The starting design is a 117-residue nanobody (VHH) modelled against a bacterial cupin type-2 domain-containing protein.

Target sequence: MLTRTLSDCEEFVAGDHTVLRELLHPDKQAAKVGYSLAHGKLAAGRRSKWHVLKSSEVYYFIAGEGTFAIDGERCSVTAGSMVYVPPGAKQSLENTGTGDVEFLCLVDPAWRMEDESILE

Starting nanobody: QLQLVESGGGLVQAGGSMRLSCAASGFTGKYEMGWHRQAPGKQRELVAKIALDEAYYDDSVKGRFTISRDNTKNTVYLQMNSLKVEDTAVYYCAATVYDRYIPYDYWGQGTQVTVSS

Here is the predicted structure of the unmutated complex.
């Protein structure tokens, strides 16, 4: 059985300025998956930098309120929202609420440094 | 020693065209190149970047500006067409190097582009 608890994962600041903890990566755990899974948060009043991935990405929002932008489109996000980001699309998340925005990120193929670029 | 040398700026009438060049030297490994600009009283903003084998543009210049890169000369170009007065700014060449996933930018000295009506 492979399990990981969020509190045991190292916290770090990502290139887009979100605060992440990686839960599952096929290069680091013995899991036969092509994707990676991370928990992220963004403090009130903050916005993630515009960035792009070669991989597809799905955000699932756990808490907070925000505005998600993909290229020229925007939508509101709250707990229970899902956002699909196509490969190569520019993306940015703004926290429009008063507490942390929290989310899961599913990245397929699994996130790798060479597949991300910051556009700010 | 890492260097970025811009050229090609100057004065141009609205509706006109201009091409900027930036030559990089001393960079090893993989790095991204792009252009930022800073208008008077404004923050520096990304104009265009070649990243992940694709070109990315700010919405305000999309369809008017074209970025290209000659890897044999380590040079990036910005072709600016249909210039508007609001394109007036200092244009900075940037090279981006990633340490793990954190971007570190190196900047040229900047070149002034002035668009007159």
């Amino acid at each position: 059985m492979l399990t990981r608890t969020l509190s045991d994962c190292e916290e770090f600041v990502a290139g887009d300025h979100t605060v992440l903890r990686e839960l599952l990566h096929p290069d680091k755990q013995a899991a036969k998956v092509g994707y990676s899974l991370a928990h992220g948060k963004l403090a009130a009043g903050r916005r993630s930098k515009w960035h792009v991935l070669k991989s597809s990405e799905v955000y699932y929002f756990i808490a907070g309120e925000g505005t998600f932008a993909i290229d020229g489109e925007r939508c509101s996000v709250t707990a229970g929202s899902m956002v699909y980001v196509p490969p190569g699309a520019k993306q940015s998340l703004e926290n429009t609420g008063t507490g942390d925005v929290e989310f899961l990120c599913l990245v397929d193929p699994a996130w790798r440094m060479e597949d991300e670029s910051i556009l700010e | 020693q890492l260097q970025l040398v811009e050229s090609g700026g100057g004065l141009v009438q609205a509706g006109g065209s201009m091409r900027l060049s930036c030559a990089a030297s001393g960079f090893t490994g993989k790095y991204e190149m792009g252009w930022h600009r800073q208008a008077p009283g404004k923050q520096r903003e990304l104009v265009a970047k070649i990243a992940l084998d694709e070109a990315y543009y700010d919405d305000s210049v999309k369809g008017r500006f074209t970025i290209s890169r000659d890897n044999t000369k380590n040079t990036v170009y910005l072709q600016m067409n249909s210039l508007k007065v609001e394109d007036t700014a200092v244009y900075y060449c940037a090279a981006t190097v990633y340490d793990r996933y954190i971007p570190y930018d190196y900047w040229g000295q900047g070149t002034q582009v002035t668009v007159s009506s």

All structures and outcomes described here come from computation, and none has been checked by experiment. Residues are numbered sequentially along each chain, without an antibody scheme.

The nanobody sits mainly against the target's C-terminal stretch. E32 in CDR1 hydrogen-bonds to target S117, K49 in CDR2 to the backbone of target I118, and Y98 in CDR3 to both. L52 and Y56 of CDR2 lie against target V52, while Y101 of CDR3 reaches a patch formed by target F12, A14 and W111. Each variant is compared with the reference, the best design up to that point.

## Variant 1: A51V/Y101V

A51V/Y101V scores far below the starting design. In the reference, A51 only grazes target S117, whereas Y101 lies against target F12, A14 and W111. The variant yields no reliable complex. Valine may be too short to replace the ring, or may crowd position 51, but the two effects cannot be separated.

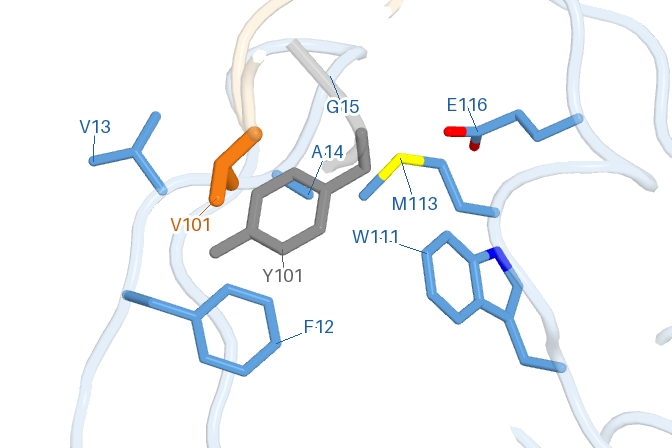
Y101V beside target F12, A14 and W111, with the old side chain in gray, the new one in orange and target residues in blue. In every panel, a dashed line is a polar contact in that particular model; the discussion ignores those that don't recur across predictions.

## Variant 2: A51Y/I102S

The calculation strongly disfavors A51Y/I102S. Both original residues are peripheral, with A51 near target S117 and I102 skimming target V13, A14 and G15. These light contacts do not explain why the variant cannot be placed with confidence, although tyrosine may not fit where alanine sits.

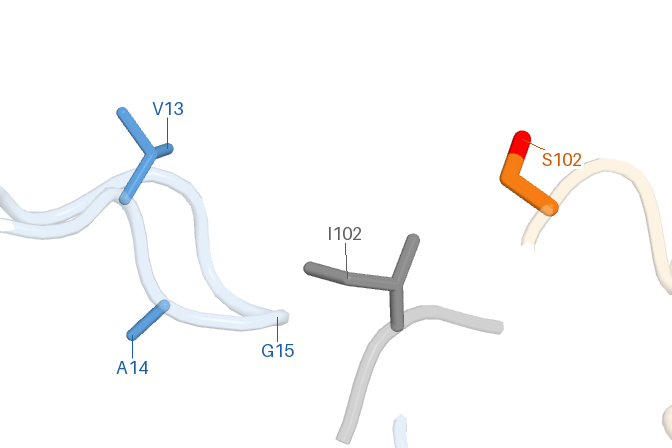
I102S near target V13, A14 and G15, superimposed on the reference pose.

## Variant 3: L52K/D99S

L52K/D99S is predicted to bind more weakly. L52 nestles among target V52, L53, K54, D115 and S117, while D99 in CDR3 hardly reaches target M113. No dependable pose emerges, but replacing a well-packed hydrophobic residue with a positive charge beside target K54 is a plausible cost.

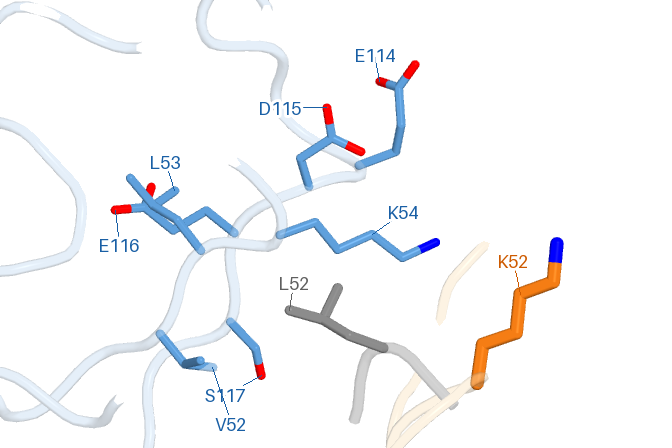
L52K overlaid on the reference pose, among target V52, K54, D115 and S117.

## Variant 4: Y101L

Y101L scores about level with the reference and is not retained. Leucine keeps the contacts with target F12 and W111 and exchanges A14 for M113. In this background, a sizeable aliphatic side chain appears to serve as well as an aromatic ring.

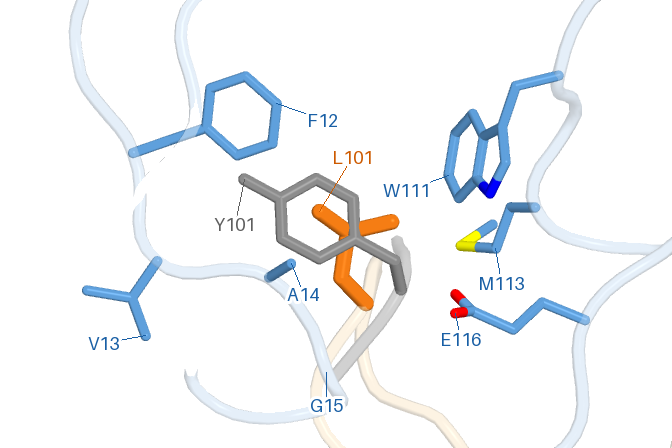
Y101L with target F12, A14, W111 and M113.

## Variant 5: Y56T

Y56T is heavily disfavored by the calculation. The tyrosine spans target V52, K90 and L119, and without it the nanobody has no well-defined placement. This single mutation isolates the importance of position 56, where a short, branched threonine probably cannot cover the same surface.

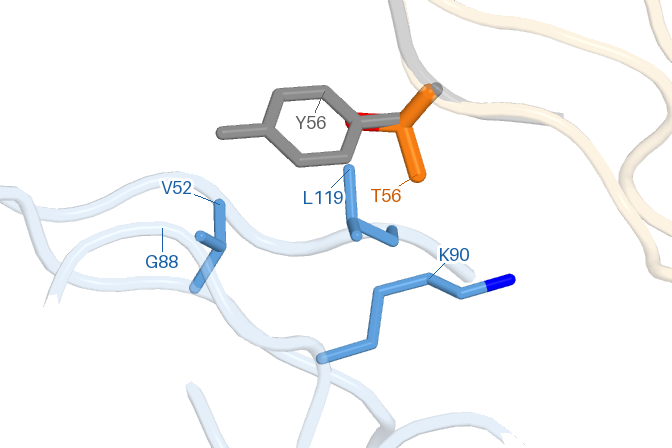
Y56T on the reference pose, facing target V52, K90 and L119.

## Variant 6: Y56Q/R100I

Y56Q/R100I scores below the reference. It removes the same ring from target V52, K90 and L119, along with a CDR3 arginine that merely brushes target M113, and the resulting pose is uncertain. Polar glutamine may be a poor substitute for a flat packing surface, though R100I could contribute.

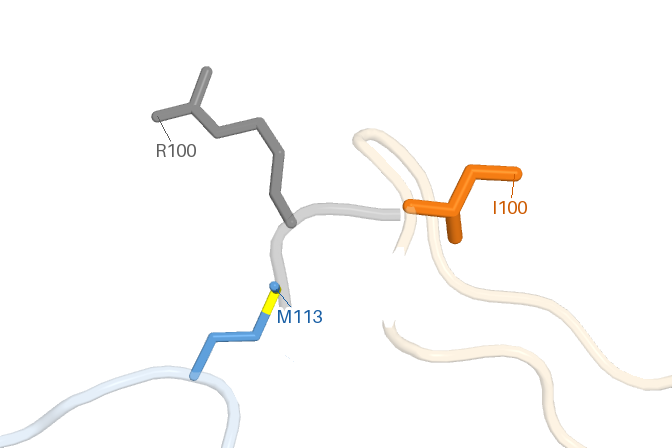
R100I near target M113, superimposed on the reference pose.

## Variant 7: E32D/Y57L

E32D/Y57L is predicted to bind more tightly and becomes the reference. The shorter aspartate preserves the hydrogen bond to target S117. Y57 makes a backbone hydrogen bond to target K90, whereas L57 has no persistent contact. Meanwhile, nanobody K30 now rests against target E114 and hydrogen-bonds to S117 and the backbone of E116. A shorter acid may leave room for this nearby lysine, but neither mutation is tested alone.

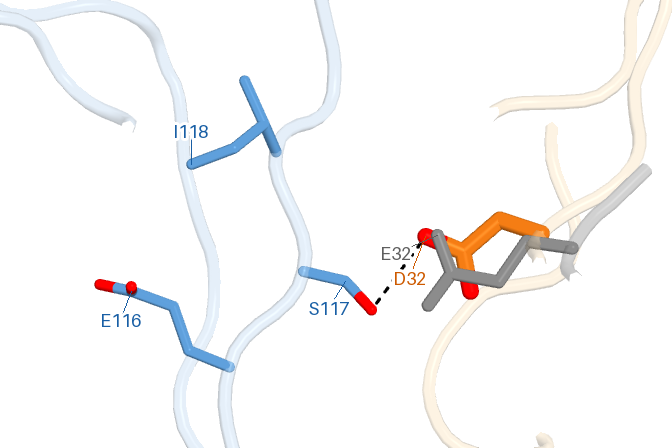
E32D beside target E116, S117 and I118.

## Variant 8: Y101R

The calculation favors Y101R, and the mutation is carried forward. Arginine still lies against target F12 and W111 but gives up A14, so packing alone does not explain the gain. Its positively charged guanidinium group may suit a site that combines aromatic rings with the nearby acidic target E22.

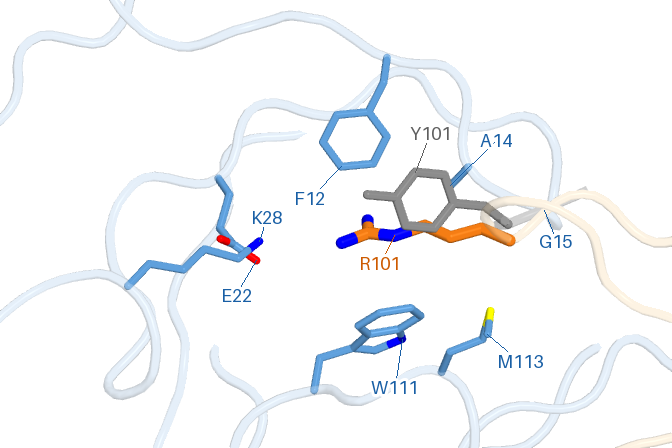
Y101R with target F12, A14, E22 and W111.

## Variant 9: R100G/P103A

R100G/P103A scores above the reference and replaces it. R100 has no stable contact, while G100 lightly touches target W111 and M113. A103 only skims target G15 and I118, against which the proline packs.

The gains lie elsewhere: R101 forms a backbone-to-backbone hydrogen bond with target G15, and K30 and Y98 add packing against target M113 and S117, respectively. L52 loses target L53, and Y56 loses a hydrogen bond to the backbone of target G88. Together, the mutations may let CDR3 settle more comfortably.

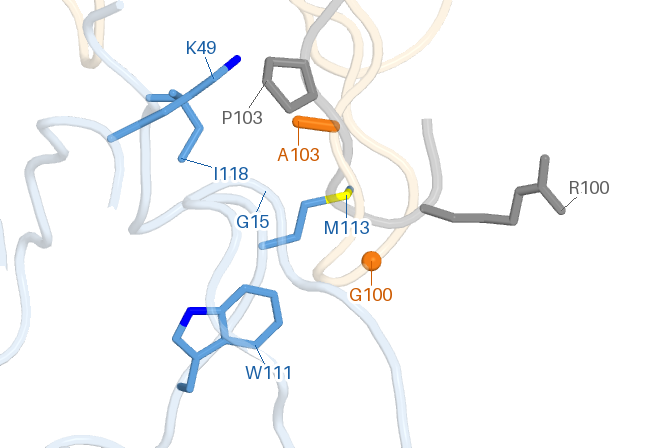
R100G and P103A with target G15, W111, M113 and I118.

## Variant 10: K30Y

K30Y is predicted to bind much more weakly. Tyrosine retains the packing against target M113 and E114 but loses the lysine's hydrogen bonds to S117 and the E116 backbone. The pose shifts, breaking the bond from D32 to target S117 and separating L52 from target V52. New contacts, including a salt bridge from nanobody E54 to target K54, do not compensate. Position 30 seems to need the lysine's amino group as well as its packing.

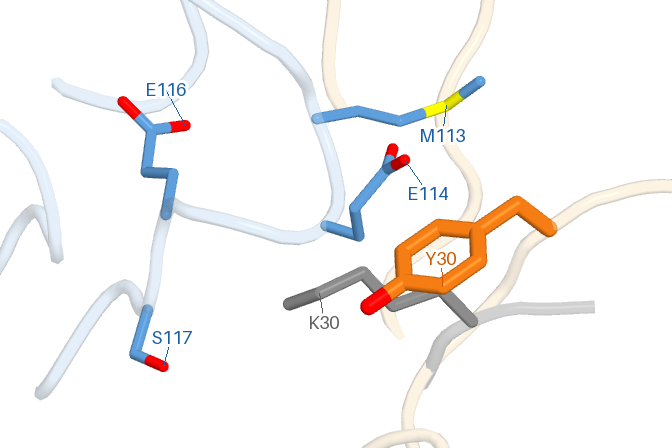
K30Y against target M113, E114, E116 and S117.

## Variant 11: K30D/R101Y

K30D/R101Y scores far below the reference, with no trustworthy pose. Aspartate brings a negative charge toward target E114 and E116 and cannot donate the lysine's hydrogen bonds. Tyrosine forfeits the salt bridge that R101 makes with target E22 in the current reference. Either change could be responsible.

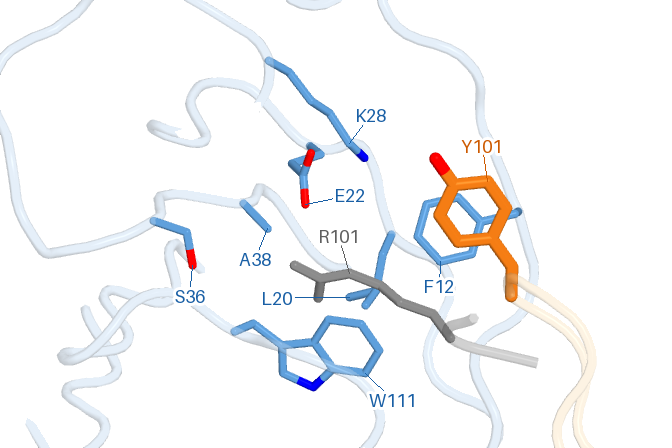
R101Y overlaid on the reference pose, near target F12, E22 and W111.

## Variant 12: L52K/R101Y

The calculation strongly disfavors L52K/R101Y. In place of the leucine's packing, K52 sets a like charge close to target K54, consistent with the repulsion suggested for variant 3. Y101 packs broadly against target F12, A14, L20, E22 and W111 and keeps the backbone bond to G15, but a hydrogen bond replaces the E22 salt bridge. K30 also loses its bond to target S117, and Y56 its contact with target K90.

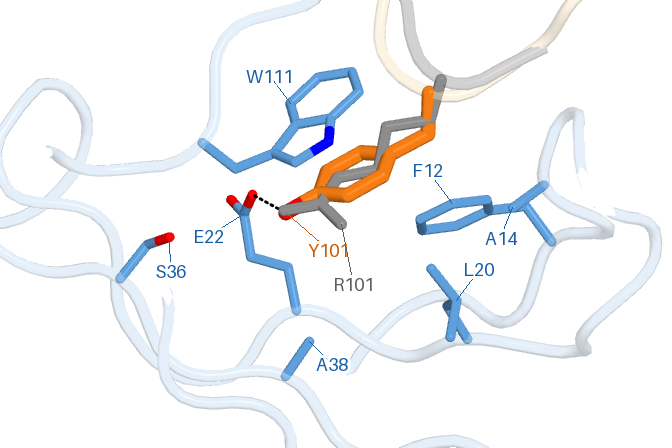
R101Y among target F12, A14, L20, E22 and W111.

## Variant 13: L52Y/I102T

Much weaker binding is predicted for L52Y/I102T. Y52 leaves the leucine's site among target V52, K54, D115 and S117 and meets E114 instead, while T102 remains marginal, near target V13. The nanobody shifts, again parting K30 from target S117 and Y56 from target K90. The ring may be too bulky for this site, although I102T is not excluded as a cause.

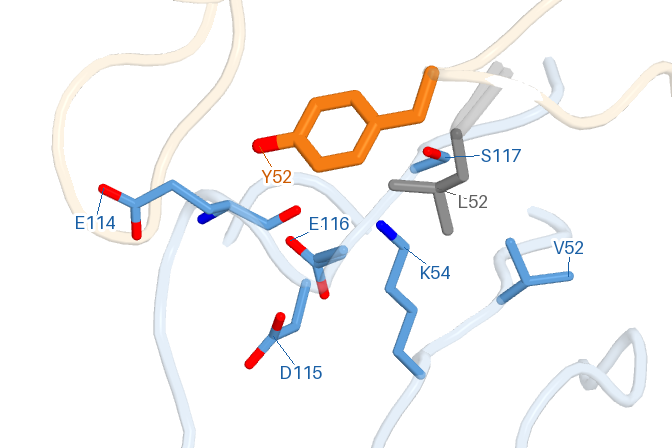
L52Y with target V52, K54, E114, D115 and S117.

## Variant 14: K30Y/A51L

K30Y/A51L scores far below the reference and cannot be positioned reliably. K30Y is already costly alone, when it loses the bonds to target E116 and S117. The effect of enlarging A51, which only grazes target S117 and L119, therefore remains unresolved.

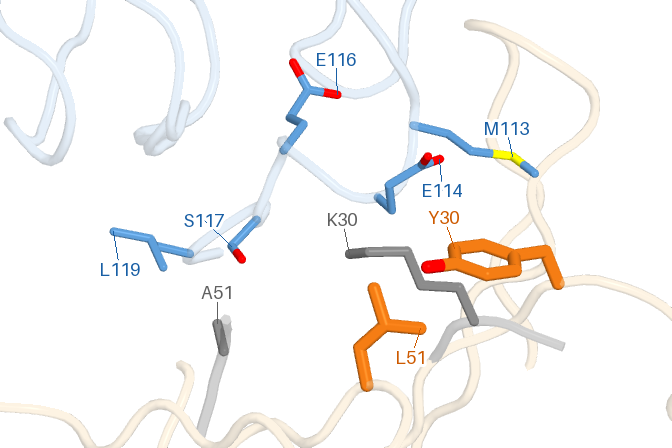
K30Y and A51L with target M113, E114, E116, S117 and L119.

## Variant 15: R101Y

R101Y alone is strongly disfavored by the calculation. The arginine combines packing against target F12 and W111, a backbone bond to G15 and a salt bridge to E22, and no convincing complex is obtained without it. Because tyrosine is accommodated in the starting design, the altered CDR3 may depend more on arginine than the original loop does.

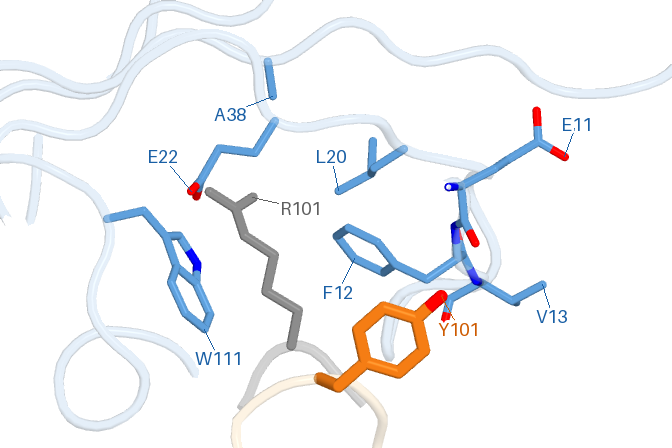
R101Y on the reference pose, beside target F12, L20, E22 and W111.

## Variant 16: D32P/R101K

D32P/R101K is predicted to bind far more weakly, and its pose is unresolved. Proline removes the carboxylate at a position that hydrogen-bonds to target S117, and may distort CDR1. Lysine keeps a positive charge for target E22 but lacks arginine's flat group beside F12 and W111. Whether lysine alone would be tolerated is unknown.

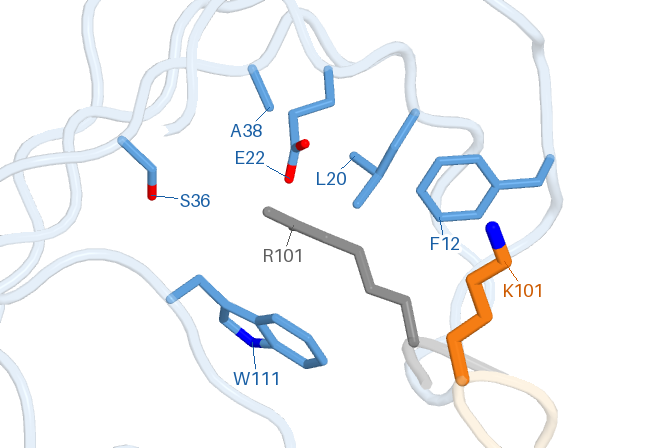
R101K superimposed on the reference pose, near target F12, E22 and W111.

## The best design and the target's preferences

Variant 9 is the best design overall. It carries E32D/Y57L/R100G/Y101R/P103A and scores far above the start, with a confidently predicted interface.

Final nanobody: QLQLVESGGGLVQAGGSMRLSCAASGFTGKYDMGWHRQAPGKQRELVAKIALDEAYLDDSVKGRFTISRDNTKNTVYLQMNSLKVEDTAVYYCAATVYDGRIAYDYWGQGTQVTVSS

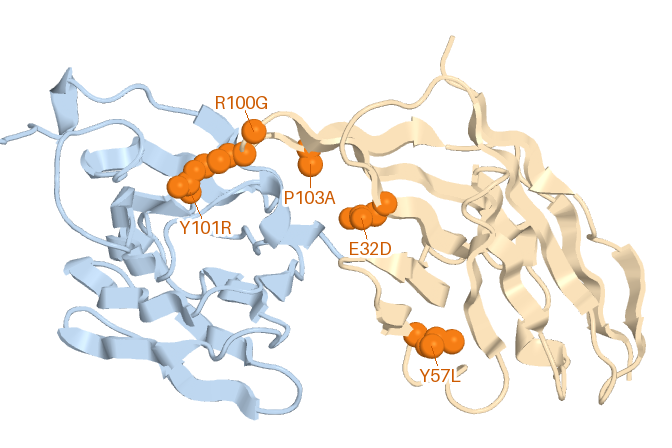
The final complex, with the target in pale blue, the nanobody in pale orange and side chains that differ from the start as orange spheres.

The predictions favor a binder that hydrogen-bonds along the target's E116–I118 strand. Nanobody K30 and D32 converge on target S117, while K49 and Y98 engage the backbone of target I118. Beside this polar network, the surface around target V52 is best matched by a medium-sized hydrophobic leucine at binder position 52 and an aromatic tyrosine at 56. At position 101, the preferred residue is arginine, which can both lie against target F12 and W111 and pair with E22. Small residues at 100 and 103 are favored as a pair.

The calculations argue against tyrosine in place of K30 or R101 and against threonine at 56. Less directly, because the evidence comes from double mutants, they also discourage an acid at 30, proline at 32, a larger residue at 51, and a positive charge or bulky ring at 52.